User: The target is the bacterial ribosome hibernation promoting factor, and the binder is a nanobody.

Target sequence: MQITISARHGHLSEGTQEKIREKVEKLRRIFDRLTAIEVTVDLENEDAPSLEIRASAEHAKDFVAANSAANVSTALDLVIPKIEQQLRKHKEKLTGHKQTSHKHIEMPGELGPATE

Starting nanobody: QVQLQESGGGLVQAGGSLRLSCTTSGRTYGVAFMSWFRQAPGEEREFVGAIYWISEVTDYADSVKGRFTISRDNAKNTFYLQMNSLKTEDTAVYYCAAGSGARYSVESDYDYWGQGTQVTVSS

What does the site look like?

Reply: It spans several beta strands, a loop and part of a neighbouring helix, and mixes hydrophobic, polar and charged residues. All structures and binding outcomes here are computed rather than measured. Numbering runs sequentially along each chain, with no antibody scheme.

User: Does R103Q, in the binder's CDR3, damage the interface?

Reply: No, it likely benefits binding, and this variant becomes the current lead. The starting design cannot be placed reliably on the target, so Arg103 has no contacts to compare. Gln103 hydrogen-bonds to the backbone of target Lys61 and rests against Phe63. A neutral amide may suit the surroundings of a lysine better than another positive charge.

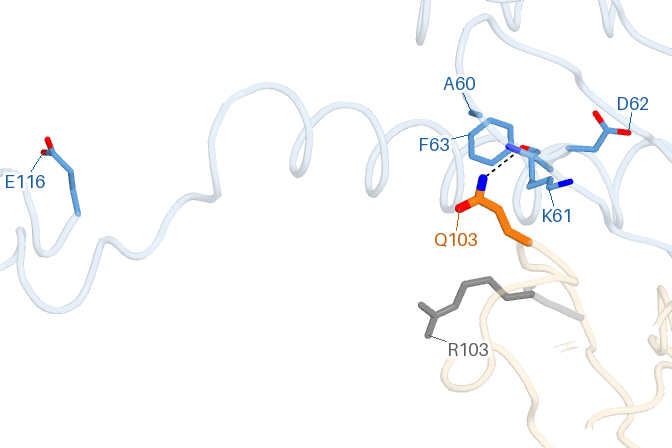
R103Q with the old side chain in gray, the new one in orange, and target residues including Lys61 and Phe63 in blue. Dashes in these pictures mark polar contacts in a single prediction; only those that persist from model to model count as bonds in the text.

User: Is A102G, next door in CDR3, tolerated without loss of affinity?

Reply: Yes, and predicted affinity even improves greatly, so the change is kept. Alanine and glycine both make a backbone-to-backbone hydrogen bond with target Val64, so the contacts do not explain the gain. Perhaps glycine's small size or flexibility lets the loop meet the strand with less strain.

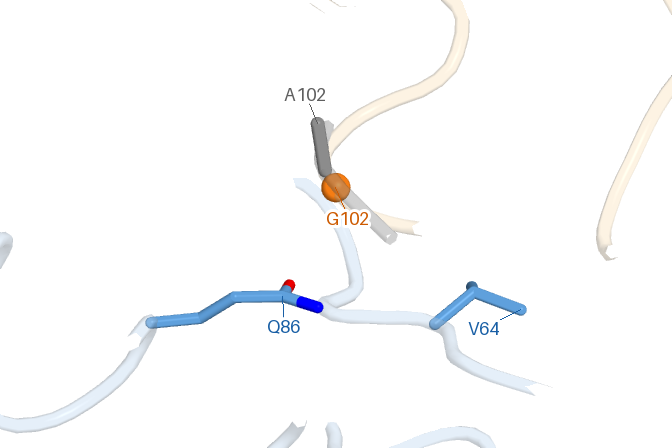
A102G beside target Val64 and Gln86.

User: Where does a variant with G30Y in CDR1 and Y52F in CDR2 land relative to the current lead?

Reply: On par in the predictions, so neither change is kept. Binder Tyr30 only grazes the target, as glycine does. Binder Phe52 retains the tyrosine's packing against target Arg54 and Val64 and adds Glu52, suggesting that the hydroxyl is dispensable.

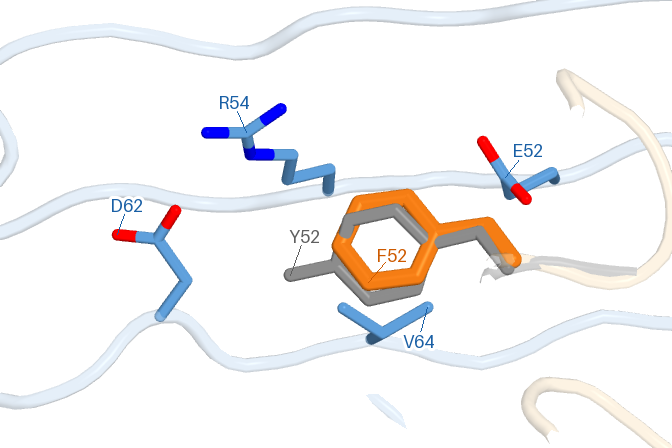
Y52F with target Glu52, Arg54 and Val64.

User: Do W53R in CDR2 and G101V in CDR3 together improve affinity?

Reply: Yes, predicted affinity improves, and both join the current lead. Binder position 53 touches the target only lightly as either residue. At 101, glycine's glancing contacts give way to valine packing against target Ala65, Lys82 and Gln86, bridging strand and helix. Binder Tyr52 also gains packing with target Glu52. Filling the space beside the helix is a plausible benefit, but this trial cannot separate the two changes.

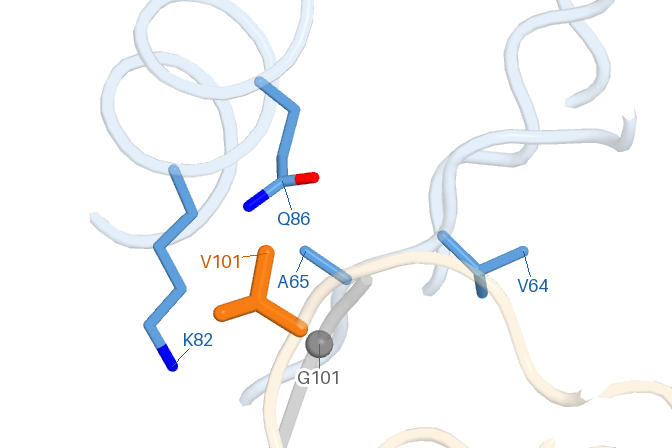
G101V with target Ala65, Lys82 and Gln86.

User: Rate Y52L in CDR2: helps, hurts, or neutral?

Reply: It helps predicted binding and is carried forward. Tyrosine lies against target Glu52, Arg54 and Val64, while leucine keeps Glu52 and Val64. New packing appears elsewhere: binder Ala32 with target Ala66, binder Val57 with target Arg54, and binder Tyr104 with target Val64. A smaller hydrophobic side chain may let the surrounding loops settle closer than an aromatic ring allows.

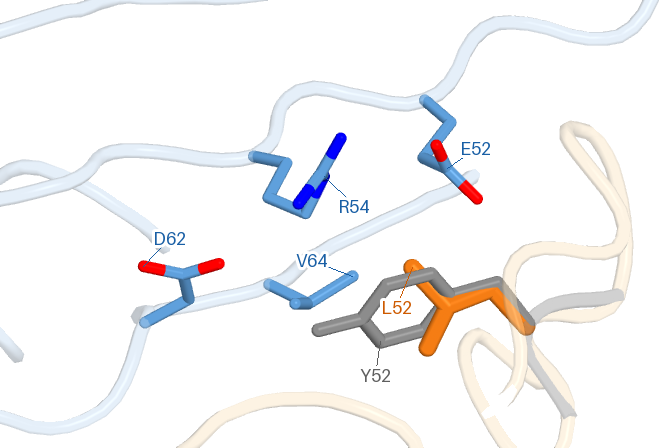
Y52L with target Glu52, Arg54 and Val64.

User: Do Y29N in CDR1 and V57A in CDR2 damage the interface?

Reply: No, binding likely holds, and the current lead stays as it is. Binder Asn29 keeps the backbone hydrogen bond to target Ser68 and adds a hydrogen bond to Asn67. Binder Ala57 largely gives up valine's contact with target Arg54, which binder Leu52 takes over. The gains and losses may cancel, or each may matter little.

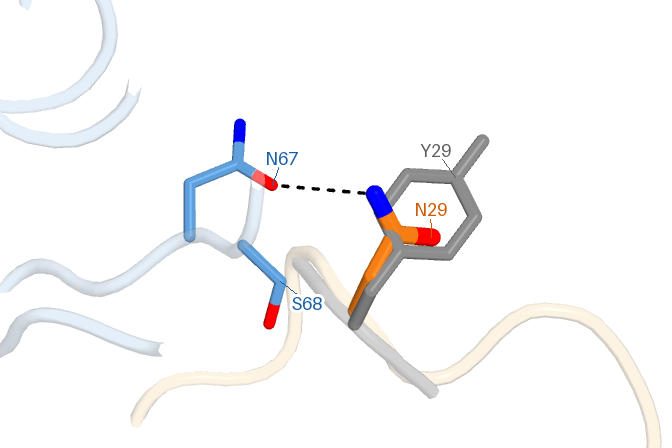
Y29N beside target Asn67 and Ser68.

User: Is V101Y in CDR3 tolerated without loss of affinity?

Reply: Yes, with predicted affinity about unchanged, so valine stays. Tyrosine covers the same target residues, Ala65, Lys82 and Gln86, and also reaches target Lys103. Meanwhile binder Tyr29 loses its backbone bond to target Ser68, and binder Ala32 its packing with target Val64. There seems to be room for a large side chain here, but no net reward.

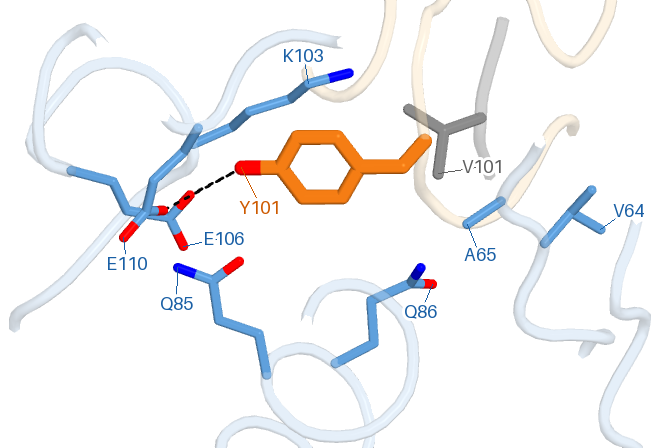
V101Y with target residues including Ala65, Gln86 and Lys103.

User: Where does G30E, in CDR1, land relative to the current lead?

Reply: It is predicted to be level, and is not adopted. Glutamate, like glycine, merely brushes target Ala66, Asn67 and Lys82, forming no salt bridge with the lysine. Together with the earlier tyrosine, this suggests a permissive position at the rim of the interface.

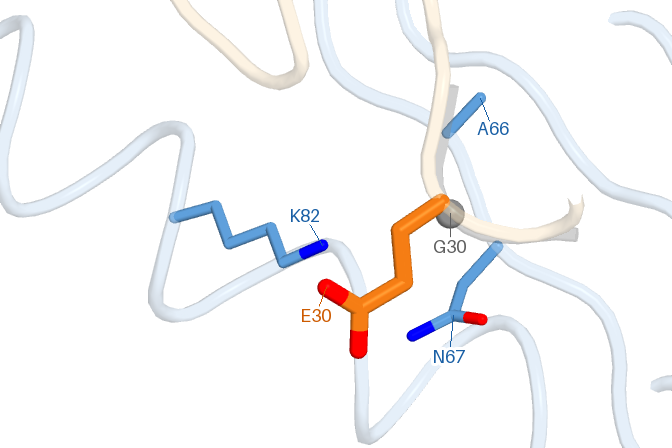
G30E near target Ala66, Asn67 and Lys82.

User: Does S55Q in CDR2 improve affinity for the target?

Reply: No, predicted affinity drops, and serine stays. Binder Ser55 sits against target Thr40 and hydrogen-bonds to Glu52 through both backbone and side chain. Glutamine trades these for hydrogen bonds to target Glu38 and Arg54. Binder Leu52 replaces Val57 against that arginine, and binder Tyr29 loses its backbone bond. The short serine apparently fits close to target Glu52 in a way the longer amide cannot.

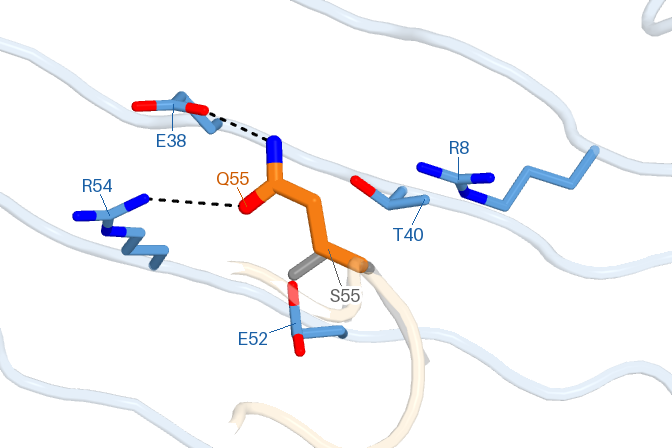
S55Q with target Glu38, Thr40, Glu52 and Arg54.

User: Rate Q103W with D109S, both in CDR3: helps, hurts, or neutral?

Reply: The pair hurts predicted binding and is set aside. Tryptophan keeps contact with target Phe63 and adds His90 and Ile105, but loses glutamine's hydrogen bond and packing with Lys61. Binder Asp109 only skims target Gln86, and serine there has no consistent contact. Losing the hold on target Lys61 could be the cost, though neither change is tested alone.

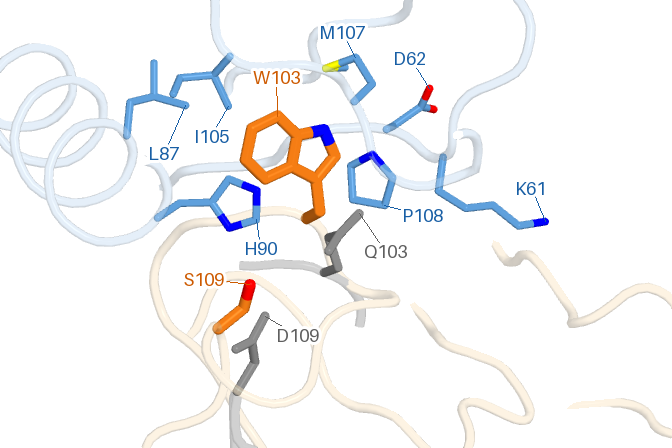
Q103W and D109S with target residues including Lys61, His90 and Ile105.

User: Does I54L in CDR2 damage the interface?

Reply: No, binding is expected to hold, and the current lead keeps isoleucine. Both residues make a backbone hydrogen bond to target Arg8 and lie against Ser50 and Glu52. Leucine exchanges target Thr40 for Leu51 and adds a backbone hydrogen bond to Glu52, while binder Tyr29 loses its backbone bond. Either aliphatic shape seems to serve.

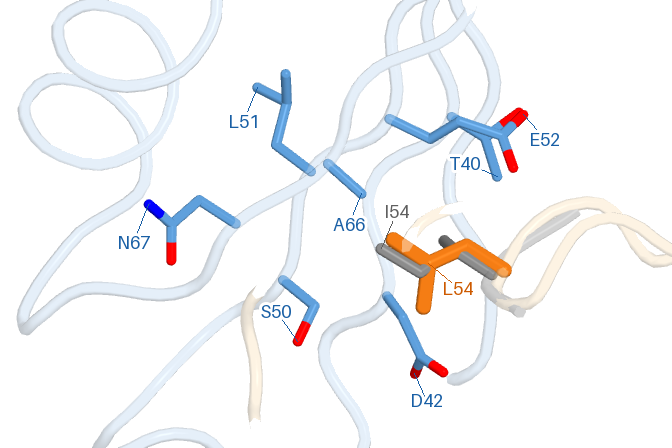
I54L with target residues including Thr40, Ser50, Leu51 and Glu52.

User: Are F33N in CDR1 and E56D in CDR2 tolerated without loss of affinity?

Reply: No, predicted affinity falls sharply, and neither is kept. Binder Asn33 still touches target Val64, and binder Asp56 preserves the salt bridge to target Arg8. However, backbone hydrogen bonds disappear between binder Ser55 and target Glu52, and between binder Tyr29 and target Ser68. A small polar amide may cover a valine poorly compared with a phenyl ring, but this trial alone cannot assign the loss.

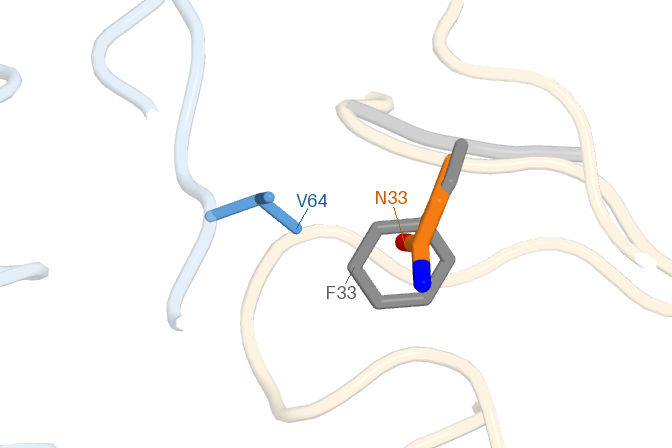
F33N beside target Val64.

User: Where does A32L, in CDR1, land relative to the current lead?

Reply: Far below it in the predictions, so alanine stays. Leucine retains alanine's contacts with target Val64, Ala65 and Ala66 and adds Glu52, and binder Tyr104 gains contacts with target Asp62. Yet binder Phe33 no longer packs against target Val64, nor binder Val101 against target Lys82, and binder Tyr29 loses its backbone bond. The extra bulk probably acts as a wedge, displacing its neighbours.

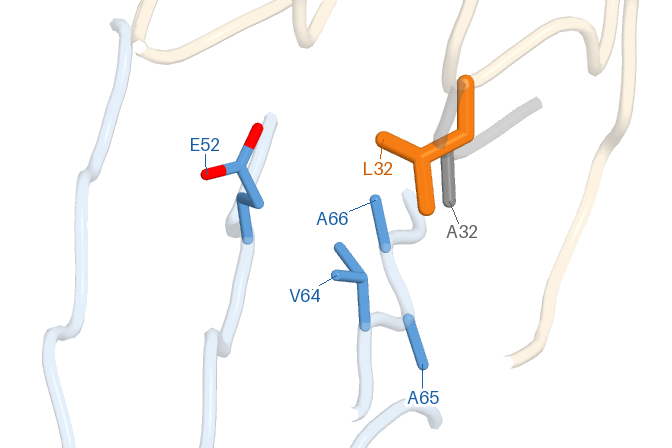
A32L with target Glu52, Val64, Ala65 and Ala66.

User: Does G102D in CDR3 improve affinity?

Reply: No, computed affinity drops steeply, and glycine stays. Aspartate keeps the backbone bond to target Val64 and adds a salt bridge to Lys89, plus packing and a backbone hydrogen bond with Gln86. But binder Ala32 loses its packing with target Val64, and binder Val101 with target Ala65. Since alanine also fares much worse than glycine, a side chain here seems to disturb the fit along the strand, even when it finds partners of its own.

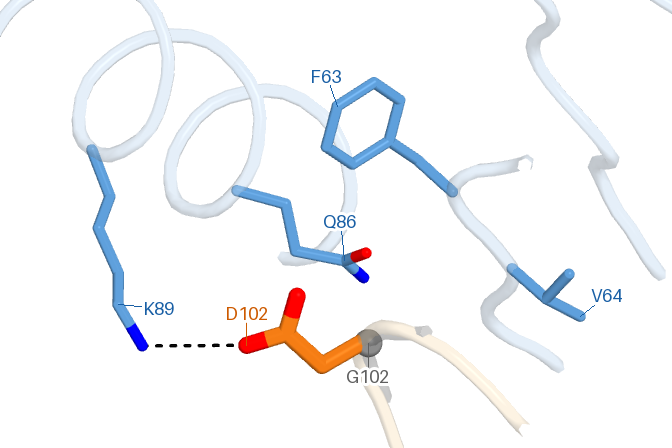
G102D with target Val64, Gln86 and Lys89.

User: Rate E56D on its own: helps, hurts, or neutral?

Reply: Neutral for predicted binding, so the current lead keeps glutamate. Either acid forms the salt bridge to target Arg8. With aspartate, binder Arg72 comes near that like-charged arginine and binder Tyr29 loses its backbone bond, at no evident cost. This points to F33N, alone or in combination with E56D, as the source of that pair's large loss.

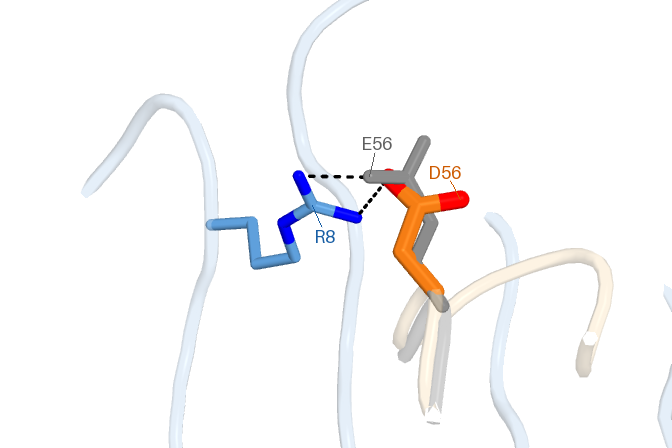
E56D beside target Arg8.

User: Does L52D in CDR2 damage the interface?

Reply: Yes, binding likely suffers, and leucine stays. Aspartate gains a salt bridge to target Arg54, but gives up leucine's contact with Val64 and puts a negative charge beside target Glu52. Repulsion and lost hydrophobic cover plausibly outweigh the new ion pair.

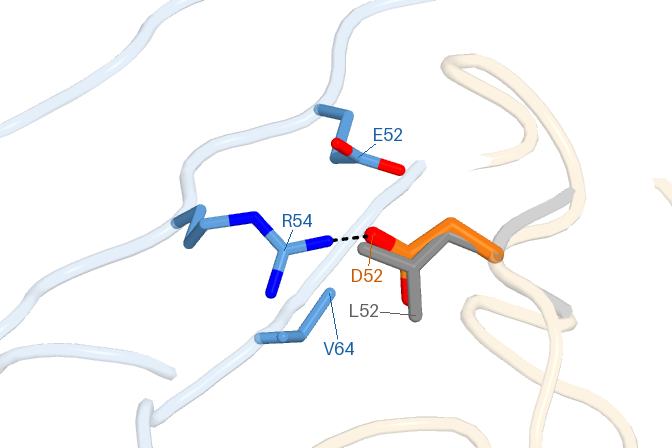
L52D with target Glu52, Arg54 and Val64.

User: Which design is best overall?

Reply: The one carrying Y52L, W53R, G101V, A102G and R103Q. Its predicted binding is far better than the starting nanobody's, and its interface is modelled with confidence.

Final sequence: QVQLQESGGGLVQAGGSLRLSCTTSGRTYGVAFMSWFRQAPGEEREFVGAILRISEVTDYADSVKGRFTISRDNAKNTFYLQMNSLKTEDTAVYYCAAGSVGQYSVESDYDYWGQGTQVTVSS

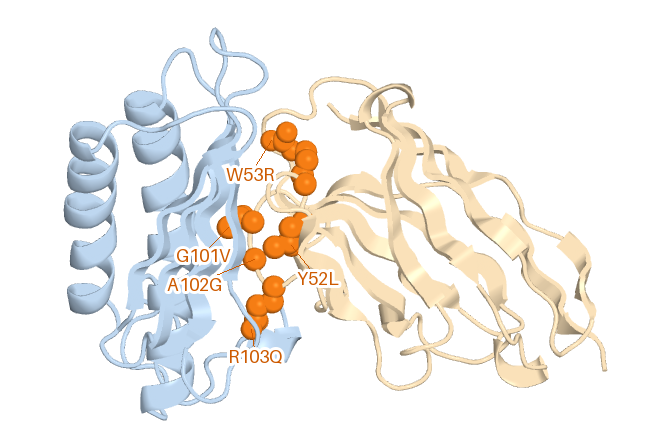
The whole final complex, with the target in pale blue, the binder in pale orange, and side chains that differ from the start as orange spheres.

User: What does this target want from a binder?

Reply: The predictions favor a close fit along the target strand from Phe63 to Ala66. On the binder, that means glycine at 102, whose backbone bonds to target Val64, and a small alanine at 32. Binder Phe33, Leu52 and Tyr104 complete the hydrophobic cover around that valine, with leucine preferred to tyrosine or aspartate at 52. Valine or tyrosine at binder position 101 reaches across to the helix.

Around this core, they favor well-placed polar contacts: binder Gln103 to the backbone of target Lys61, a short serine at binder position 55 to target Glu52, and either acid at binder position 56 to target Arg8. Isoleucine or leucine suits binder position 54, while 29, 30 and 57 appear more forgiving.

They disfavor bulk at binder position 32, alanine or aspartate at 102, a negative charge at 52 and glutamine at 55. Asparagine at 33 probably belongs with these, as may tryptophan at 103, though both appear only in paired changes. Extra contacts, even salt bridges, are not predicted to pay when they come at the expense of packing around target Val64.